# Interface substitutions in a nanobody designed against Ycf3

The target was photosystem I assembly protein Ycf3 from an unclassified Methanothrix, possibly a single domain of it.

Target sequence: MKGLDLYNDDKIEESLQAYNRALELNPNDAEAWNNKGIDEGLLGRYDDALVSFSNAVAINESYAEAWYNMGVIYDYKGYYMTAVQAYKKATQLNPSYQKALVRRNADTDIVMARSLSCACSDPIILV

Starting nanobody, numbered sequentially along the chain: EVQLVESGGGVVQPGGSLRLSCVASRISFENIFIAWYRQTPGNQRDWLATIIIGDITNYADSVKGRFTVSRDNAKNTVYLQMNSLRPEDTALYYCRDLLYDYWGQGTLVTVSS

Predicted starting complex, target first:
Amino acid sequence: MKGLDLYNDDKIEESLQAYNRALELNPNDAEAWNNKGIDEGLLGRYDDALVSFSNAVAINESYAEAWYNMGVIYDYKGYYMTAVQAYKKATQLNPSYQKALVRRNADTDIVMARSLSCACSDPIILV
Amino acid sequence: EVQLVESGGGVVQPGGSLRLSCVASRISFENIFIAWYRQTPGNQRDWLATIIIGDITNYADSVKGRFTVSRDNAKNTVYLQMNSLRPEDTALYYCRDLLYDYWGQGTLVTVSS
């Protein structure tokens, strides 16, 4: 945890402060909100990151990267159906967005597997 | 099709309060993203506040501390509580579903003496 990690956190915090200042001057800058959200996510501030990404998509609904980034945070928090909806939006806006498509399919499989396992794998049936 | 209906607009004195409602049909708010906007004549719609899945809320700096977004999932309703209203808050107010890109028709708020 020494040296490079602390240096990287300091650089991310400096970047975050710069985006905060930019947003004070222009709160309608969707790219600045998205980039702030990325920095917050890298610092482990996931709820703050979701706030920043939600501002980005509220300002620019066609911002495929911001939708993808919201999905990644929800994915980490275990909200897989919510993440699927965010990734769907990202792939609708950019059909060649491979990272979003891969995560969308993986989370869809998790959701489907959990729905089926309750009905089909009851140990009582095996007896 | 999803429909969003705003209500609760009206005329209020400066410093007063109003609560707007956004009622959704045919979708569950558990899976939707709702944002509030306002618009004055000849201008683009300005984002004010968002409520997203996980009950996370955020506000534009111009309304932070004065406006509060909340929801009641049993009524499929999102609320915008507006306090300490100012003449510059006079506008047509909209709710919007960010995920499915549906807009309400708007409710007018007028803040004047």
């Amino acid at each position: 945890m020494k040296g490079l990690d602390l240096y990287n956190d300091d650089k991310i915090e400096e970047s975050l402060q710069a985006y905060n200042r930019a947003l004070e001057l222009n709160p309608n800058d969707a790219e600045a909100w998205n980039n702030k959200g990325i920095d917050e996510g890298l610092l482990g501030r996931y709820d703050d990151a979701l706030v920043s990404f939600s501002n980005a998509v509220a300002i620019n609904e066609s911002y495929a990267e911001a939708w993808y980034n919201m999905g990644v945070i929800y994915d980490y928090k275990g909200y897989y159906m919510t993440a699927v909806q965010a990734y769907k939006k990202a792939t609708q806006l950019n059909p060649s967005y491979q990272k979003a498509l891969v995560r969308r399919n993986a989370d869809t499989d998790i959701v489907m597997a959990r729905s089926l396992s309750c009905a089909c794998s009851d140990p009582i049936i095996l007896v | 099709e999803v429909q969003l209906v705003e209500s609760g607009g009206g005329v209020v004195q400066p410093g007063g309060s109003l609560r707007l409602s956004c009622v959704a049909s045919r979708i569950s708010f558990e899976n939707i993203f709702i944002a509030w906007y306002r618009q004055t004549p000849g201008n683009q719609r300005d984002w004010l506040a968002t409520i997203i899945i996980g009950d996370i809320t955020n506000y534009a700096d111009s309304v932070k501390g004065r406006f509060t977004v909340s929801r009641d999932n049993a009524k499929n309703t999102v609320y915008l509580q507006m306090n300490s209203l100012r003449p510059e808050d006079t506008a047509l107010y909209y709710c919007r579903d960010l995920l499915y890109d549906y807009w309400g028709q708007g409710t007018l708020v007028t803040v004047s003496s």

All structures were predicted, and every effect on binding was computed from them rather than measured.

## CDR3 and CDR2 in the starting interface

Round 1 changed the binder's Arg96 to Tyr, at a CDR3 position that packed against target Glu61 and formed a salt bridge with it. The variant underperformed the starting design in silico by a wide margin. It could not be placed reliably on the target, probably because neutral tyrosine cannot replace the charge pairing.

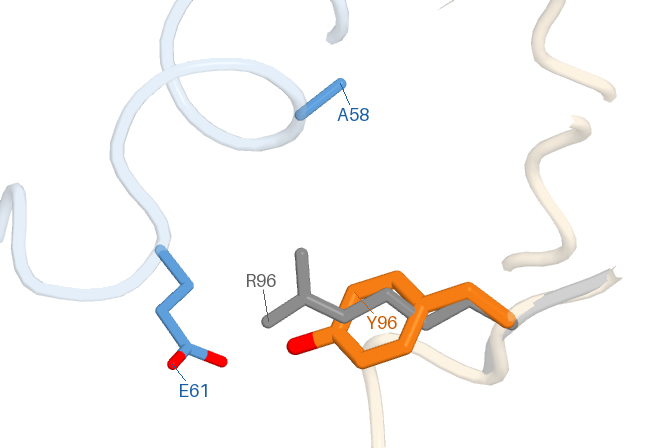
Arg96 to Tyr, laid onto the earlier pose near target Ala58 and Glu61, with the old side chain gray, the new one orange and target residues blue. Each close-up shows one of several predicted models, with close polar atoms joined by dashes; the description keeps to bonds found in a majority of the models.

Round 2 tested Leu99 to Ile in CDR3. The leucine lay against target Trp67 and Gln85, and its backbone hydrogen-bonded to Lys89. The design ranked worse, and its binding mode was uncertain. Isoleucine branches next to the backbone, which may have distorted this part of the loop.

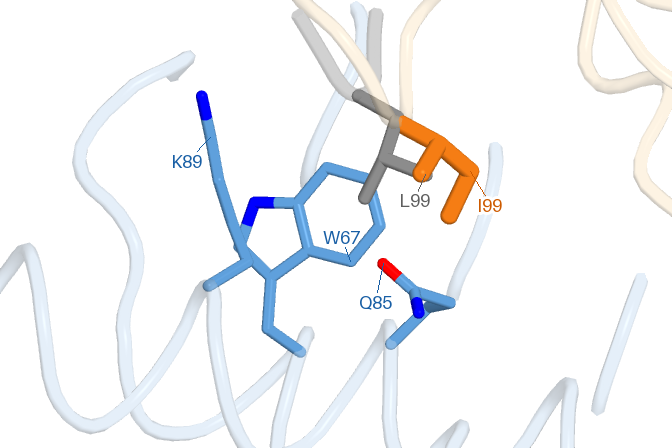
Leu99 to Ile, with target Trp67, Gln85 and Lys89.

In round 3, Asn58 to Asp altered a CDR2 residue that contacted target Val51 and Asn55 and hydrogen-bonded to the latter. The substitution was computed to be unfavorable. No dependable pose emerged, and a negative charge may be poorly accommodated against this uncharged patch.

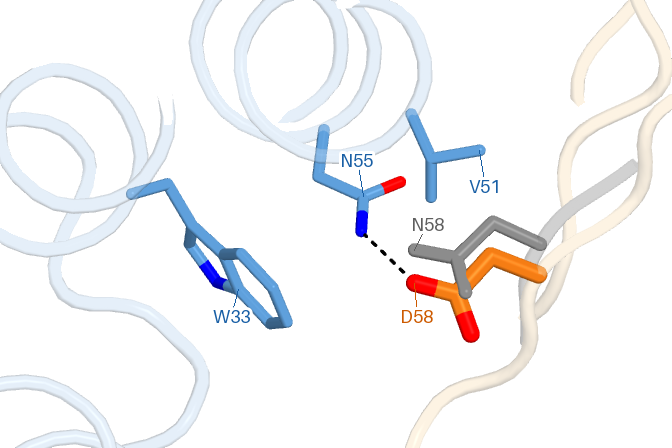
Asn58 to Asp, with target Trp33, Val51 and Asn55.

Round 4 combined Ile53 to Arg with Thr57 to Val in CDR2. Ile53 rested on target Tyr74 and Thr82, whereas Thr57 only grazed Val51. The modelled interaction got weaker, with no well-defined complex. A long, charged side chain may fit poorly at 53, but the two effects could not be separated, and the starting design remained the incumbent.

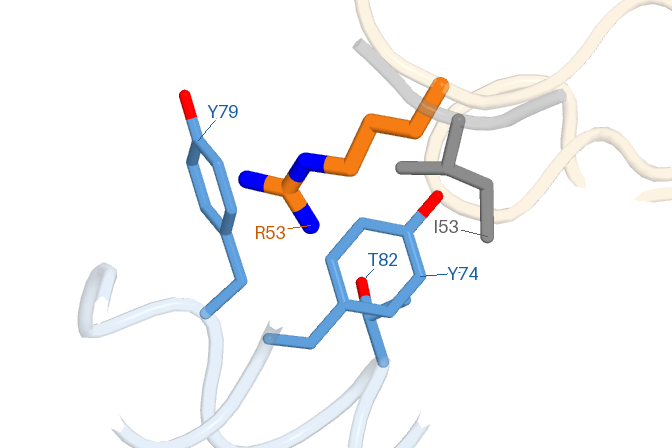
Ile53 to Arg, laid onto the earlier pose beside target Tyr74, Tyr79 and Thr82.

Round 5 paired Ile53 to Thr with Asn58 to Gly, replacing the side chains that met target Tyr74 and Thr82, and Val51 and Asn55, respectively. This design greatly outperformed the start in silico and became the incumbent. Thr53 packed against target Tyr74, Tyr79 and Thr82 and made a backbone hydrogen bond to Tyr74, while Gly58 kept only marginal contact. Binder Asn31 gained packing and a hydrogen bond to the backbone of target Thr82, although binder Tyr100 lost its bond to target Gln85. Smaller side chains may have let CDR1 and CDR2 settle more closely, but neither substitution could be credited alone.

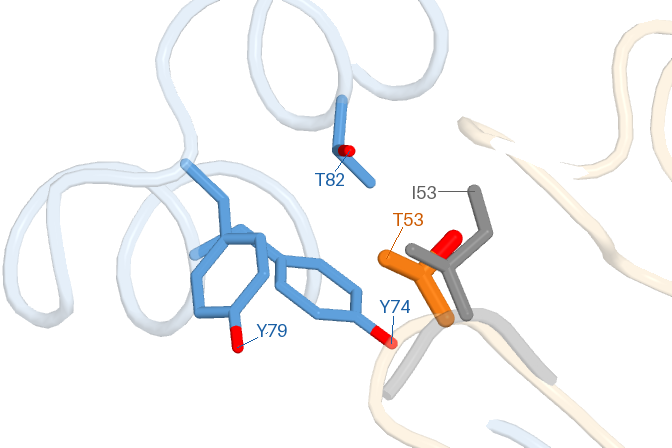
Ile53 to Thr, with target Tyr74, Tyr79 and Thr82.

## The surface around target Trp67 and Tyr74

Round 6 introduced Ile52 to Pro in CDR2 and Leu98 to Arg in CDR3. Ile52 covered target Leu50, Ser54 and Met70, and Leu98 covered Ala58 and Trp67. The pair ranked far worse than the incumbent. Pro52 reached only target Val51, and Arg98 kept only Trp67. Binder Asn31 lost its hydrogen bond, and binder Phe33 left target Tyr74 and Thr82. Reduced hydrophobic coverage probably outweighed the few contacts gained elsewhere.

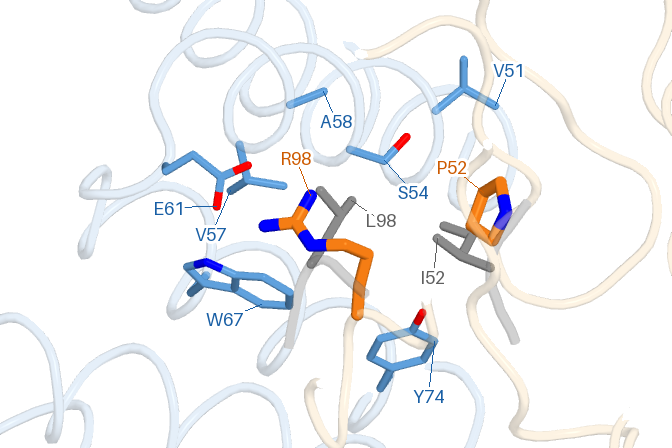
Leu98 to Arg and Ile52 to Pro, with target residues including Val51, Ser54, Ala58 and Trp67.

In round 7, Phe33 to Leu in CDR1 accompanied Thr57 to Leu. The Phe33 ring spanned target Trp67, Met70, Tyr74 and Thr82, while Thr57 brushed Val51. The modelled interaction got much weaker. Leu33 retained only target Trp67 and Met70, Leu57 stayed peripheral, and binder Leu98 came off Trp67. The lost packing suggested that leucine filled the site less well than the ring, although it was not tested alone.

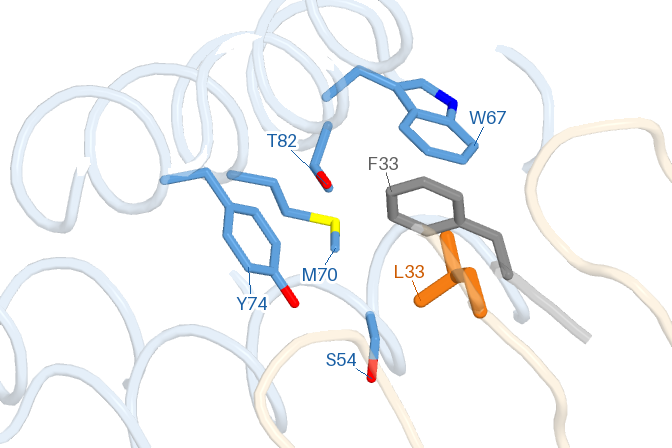
Phe33 to Leu, with target Ser54, Trp67, Met70, Tyr74 and Thr82.

Round 8 combined Gly54 to Asn in CDR2 with Leu99 to Ile. Gly54 scarcely reached target Tyr79, whereas Leu99 contacted Trp67, Gln85 and Lys89, with a backbone hydrogen bond to the lysine. The combination was computed to be strongly unfavorable and gave no trustworthy pose. Ile99 had underperformed by itself in round 2, so it probably contributed, while the role of Asn54 remained unclear.

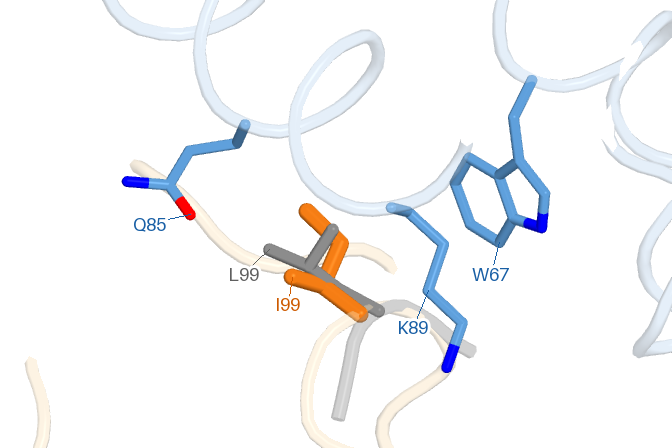
Leu99 to Ile, with target Trp67, Gln85 and Lys89.

Round 9 changed Thr53 to Asn, where the threonine contacted target Tyr74, Tyr79 and Thr82 and bonded to Tyr74 through its backbone. The variant underperformed in silico. Asn53 preserved those contacts and added a hydrogen bond to target Thr82, but binder Asn31 lost both its packing and its bond there. The local gain apparently came at the expense of CDR1.

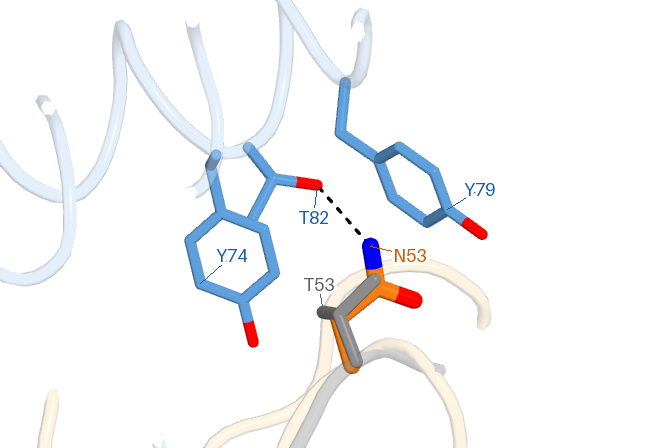
Thr53 to Asn, with target Tyr74, Tyr79 and Thr82.

## CDR3 and binder position 58

Round 10 made the adjacent substitutions Leu98 to Phe and Leu99 to Phe. Leu98 lay on target Ala58 and Trp67, and Leu99 on Trp67, Gln85 and Lys89. The modelled interaction got stronger, and both were carried forward. Phe98 kept its predecessor's packing and took over the backbone hydrogen bond to target Lys89, while Phe99 contacted Trp67, Thr82 and Gln85. Binder Phe33 shifted from target Tyr74 and Thr82 toward Ser54 and Val57, and binder Thr53 gained a hydrogen bond to Thr82. Binder Asp101 also no longer sat close to the like-charged target Glu61. Together, the rings plausibly enclosed target Trp67 better than the leucines had.

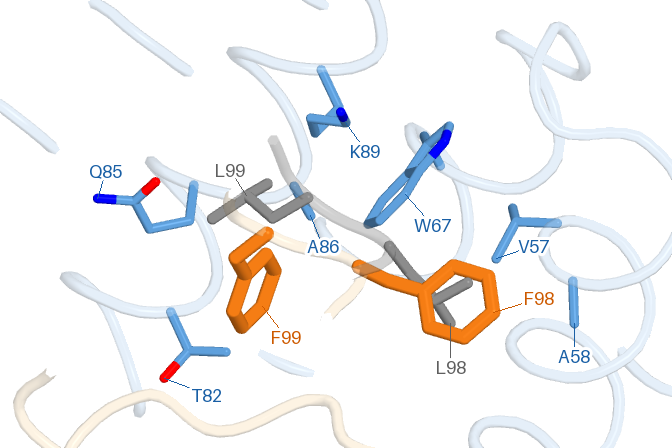
Leu98 to Phe and Leu99 to Phe, with target residues including Ala58, Trp67, Thr82, Gln85 and Lys89.

Round 11 tested Gly58 to Leu with Arg96 to Asn. The glycine barely met target Val51, and the arginine formed the salt bridge to Glu61. The design ranked far worse. It adopted a different pose, with Leu58 on target Val57, Ala58 and Trp67, and Asn96 making no persistent contact. Loss of the charge pair, added bulk at 58, or both may have displaced the binder.

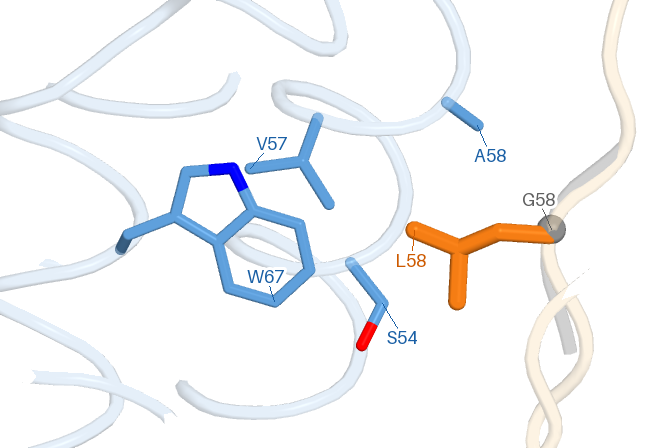
Gly58 to Leu, with the old binder laid onto the new pose near target Ser54, Val57, Ala58 and Trp67.

In round 12, Phe99 to His exchanged the ring that rested on target Trp67, Thr82 and Gln85. This was computed to be unfavorable. His99 only skimmed the target, and the hydrogen bonds from binder Thr53 to target Thr82 and from binder Phe98 to target Lys89 disappeared. The smaller, more polar ring seemed a poor replacement for hydrophobic packing.

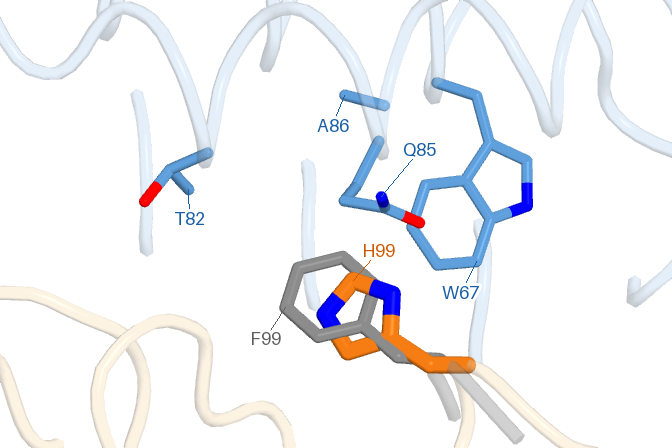
Phe99 to His, with target Trp67, Thr82, Gln85 and Ala86.

Round 13 changed Gly58 to Ser, at a position that had only faint contact with target Val51. The variant outperformed the incumbent in silico and replaced it. Ser58 lightly touched target Val51 and Asn55, which did little to explain the gain. Serine may have restrained the backbone while adding little bulk.

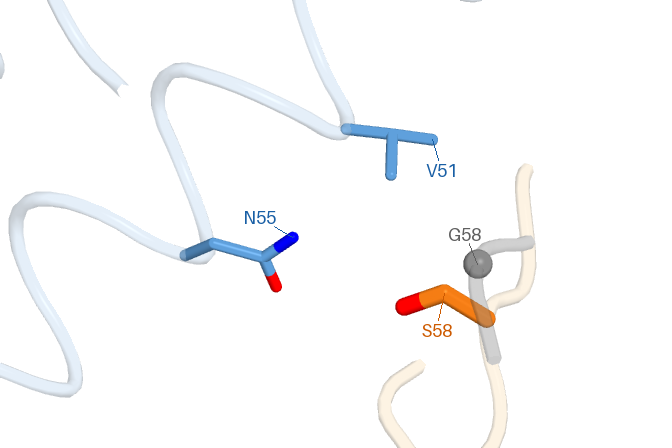
Gly58 to Ser, with target Val51 and Asn55.

## The three CDRs around target Trp67 and Thr82

Round 14 combined Phe33 to Trp with Thr53 to Ser. Phe33 packed against target Ser54, Val57, Trp67 and Met70. Thr53 contacted target Tyr74, Tyr79 and Thr82, hydrogen-bonding to Tyr74 and Thr82. The modelled interaction got markedly weaker. Trp33 kept the same partners, but Ser53 lost both bonds and its packing on Thr82, and binder Phe98 left target Ala58. Threonine's methyl group may help seat the loop, and tryptophan may have crowded its neighbours.

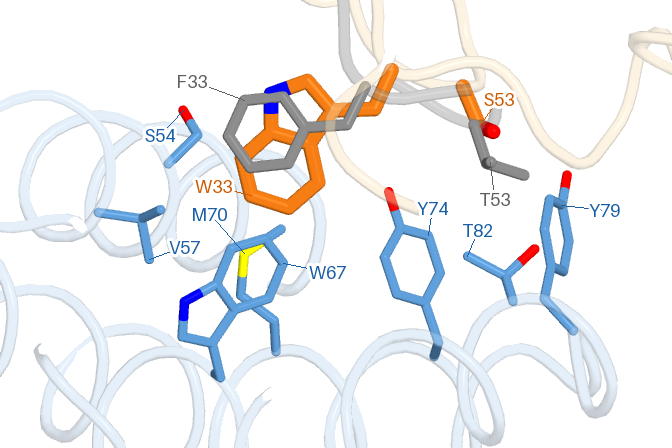
Phe33 to Trp and Thr53 to Ser, with target residues including Trp67, Met70, Tyr74, Tyr79 and Thr82.

Round 15 shortened two side chains, through Phe33 to Val and Ile56 to Val. Phe33 occupied the site by target Trp67 and Met70, and Ile56 in CDR2 lay on Asp47 and Leu50. The variant fell far below the incumbent in silico. Val33 merely grazed target Tyr74, and Val56 traded Leu50 for Val51. Binder Thr53 lost both hydrogen bonds, and binder Asn31 lost its bond to the target backbone. Emptying the central site probably loosened both loops, though Val56 may have contributed.

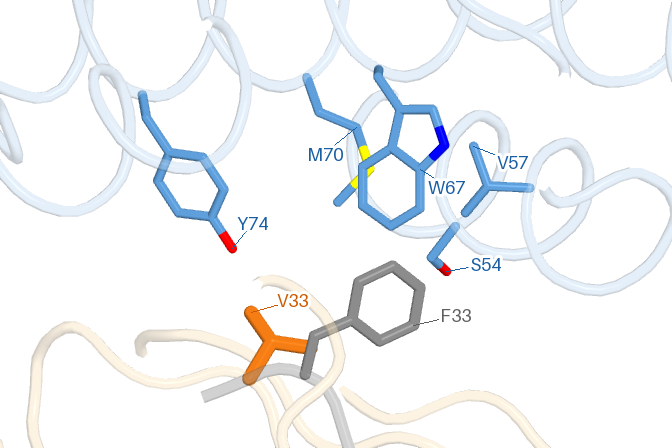
Phe33 to Val, with target Ser54, Val57, Trp67, Met70 and Tyr74.

In round 16, Phe33 to Ser and Thr53 to Tyr replaced the same central ring and the threonine bonded to target Tyr74 and Thr82. The pair was computed to be highly unfavorable. Ser33 made no lasting contact, Tyr53 kept its packing but lost the Thr82 hydrogen bond, and binder Asn31 detached from target Thr82. A small polar residue at 33 presumably left the hydrophobic site uncovered.

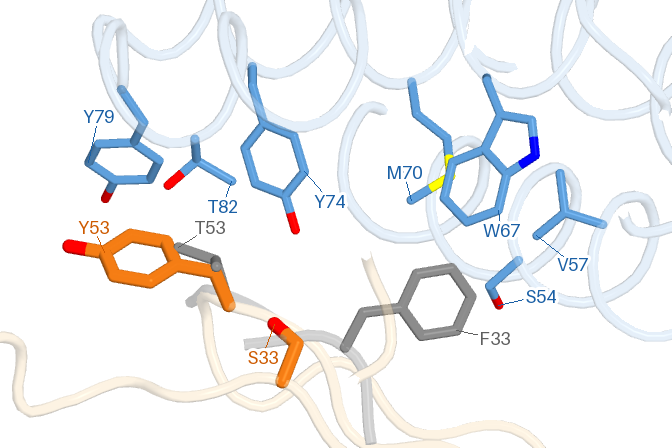
Phe33 to Ser and Thr53 to Tyr, with target residues including Trp67, Met70, Tyr74, Tyr79 and Thr82.

Round 17 paired Gly54 to Arg with Phe98 to Trp. Gly54 was in slight contact with target Tyr79, and Phe98 packed against Ala58 and Trp67. The design ranked much worse. Arg54 packed against and hydrogen-bonded to target Tyr79, while Trp98 extended to Val57 and Glu61 and made a backbone bond to Lys89. However, binder Asn31 lost both hydrogen bonds to target Thr82. The added bulk may have shifted CDR1, and more contacts did not mean a better predicted fit.

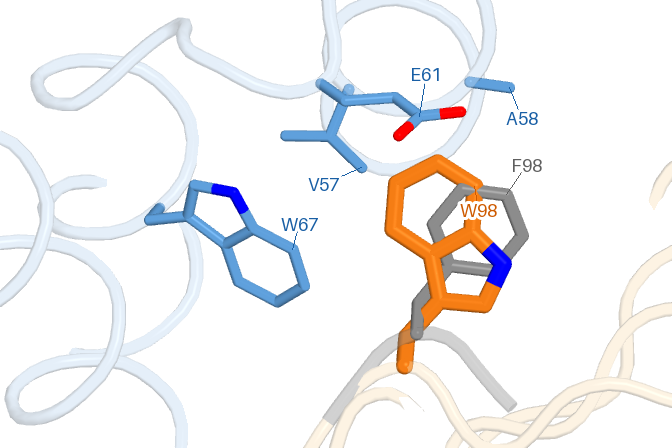
Phe98 to Trp, with target Val57, Ala58, Glu61 and Trp67.

Round 18 tested Thr53 to Tyr alone, at the position contacting target Tyr74, Tyr79 and Thr82. The modelled interaction got weaker. Tyr53 kept the packing and the backbone bond to target Tyr74, but not the hydrogen bond to Thr82, probably because its hydroxyl lay too far out. The steeper decline in round 16 therefore implicated Ser33 as well.

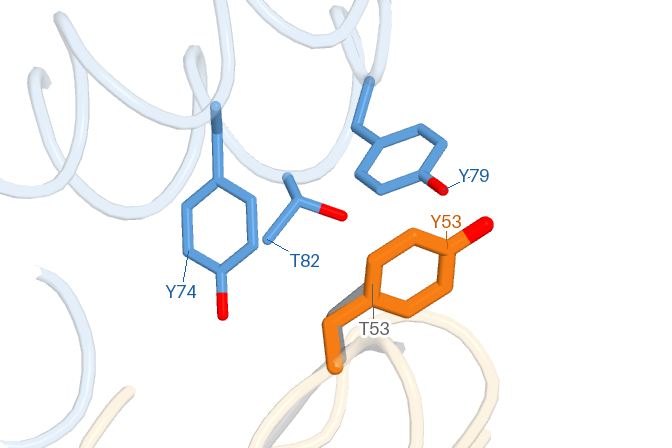
Thr53 to Tyr, with target Tyr74, Tyr79 and Thr82.

Round 19 combined Asn31 to Asp with Phe99 to Ser. Asn31 packed against target Met81 and Thr82 and made two hydrogen bonds to Thr82, while Phe99 covered Trp67, Thr82 and Gln85. The variant underperformed severely in silico. Both new residues kept only glancing contact, and binder Thr53 lost its bond to target Thr82. Aspartate cannot donate a side-chain hydrogen bond to a backbone carbonyl, and serine offers little packing surface, so either may have been responsible.

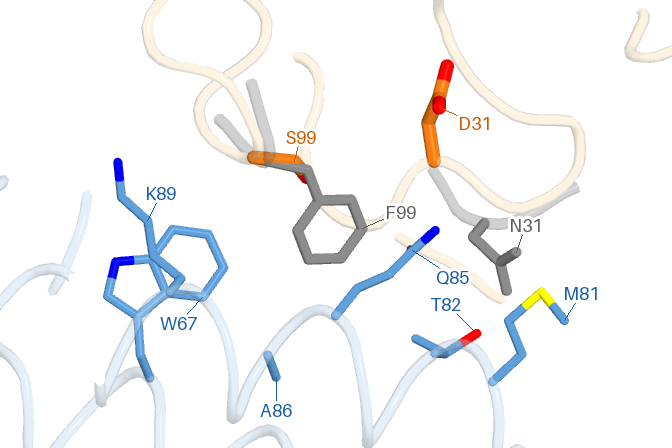
Asn31 to Asp and Phe99 to Ser, with target residues including Trp67, Met81, Thr82 and Gln85.

## The complete interface

The best design was that of round 13, carrying Ile53 to Thr, Asn58 to Ser, Leu98 to Phe and Leu99 to Phe. It ranked far better than the start, and its interface was predicted with confidence.

Final nanobody: EVQLVESGGGVVQPGGSLRLSCVASRISFENIFIAWYRQTPGNQRDWLATIITGDITSYADSVKGRFTVSRDNAKNTVYLQMNSLRPEDTALYYCRDFFYDYWGQGTLVTVSS

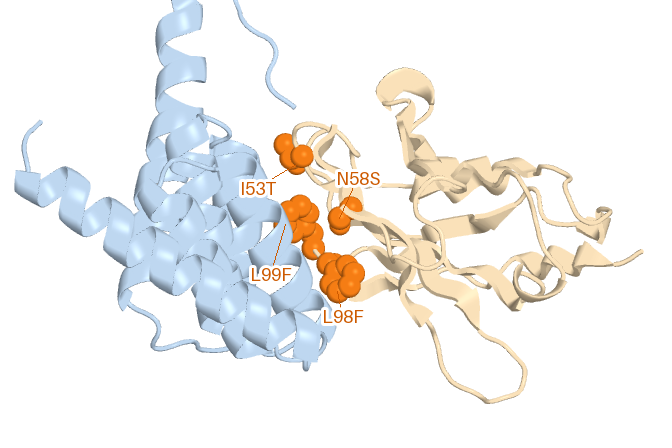
The final complex, with the target pale blue, the binder pale orange and side chains that differ from the start as orange spheres.

The predictions favored a hydrophobic centre, with binder Phe33, Phe98 and Phe99 around target Trp67, and binder Ile52 and Ile56 extending coverage to target Leu50. Beside it, they favored compact polar residues: binder Asn31 hydrogen-bonded to target Thr82, and binder Thr53 to both Tyr74 and Thr82. Binder Arg96 and Asp101 supplied salt bridges to target Glu61 and Lys89, respectively, and a small, neutral residue such as serine was preferred at binder position 58.

Predicted binding suffered with isoleucine or histidine at binder position 99, aspartate at 58, asparagine or tyrosine at 53, and loss of the positive charge at 96. Every design that replaced Phe33 also ranked far worse, although each carried a second substitution. Overall, the predictions favored filling the site around target Trp67 with phenylalanine-sized rings while avoiding changes that disturbed the hydrogen bonds to target Thr82.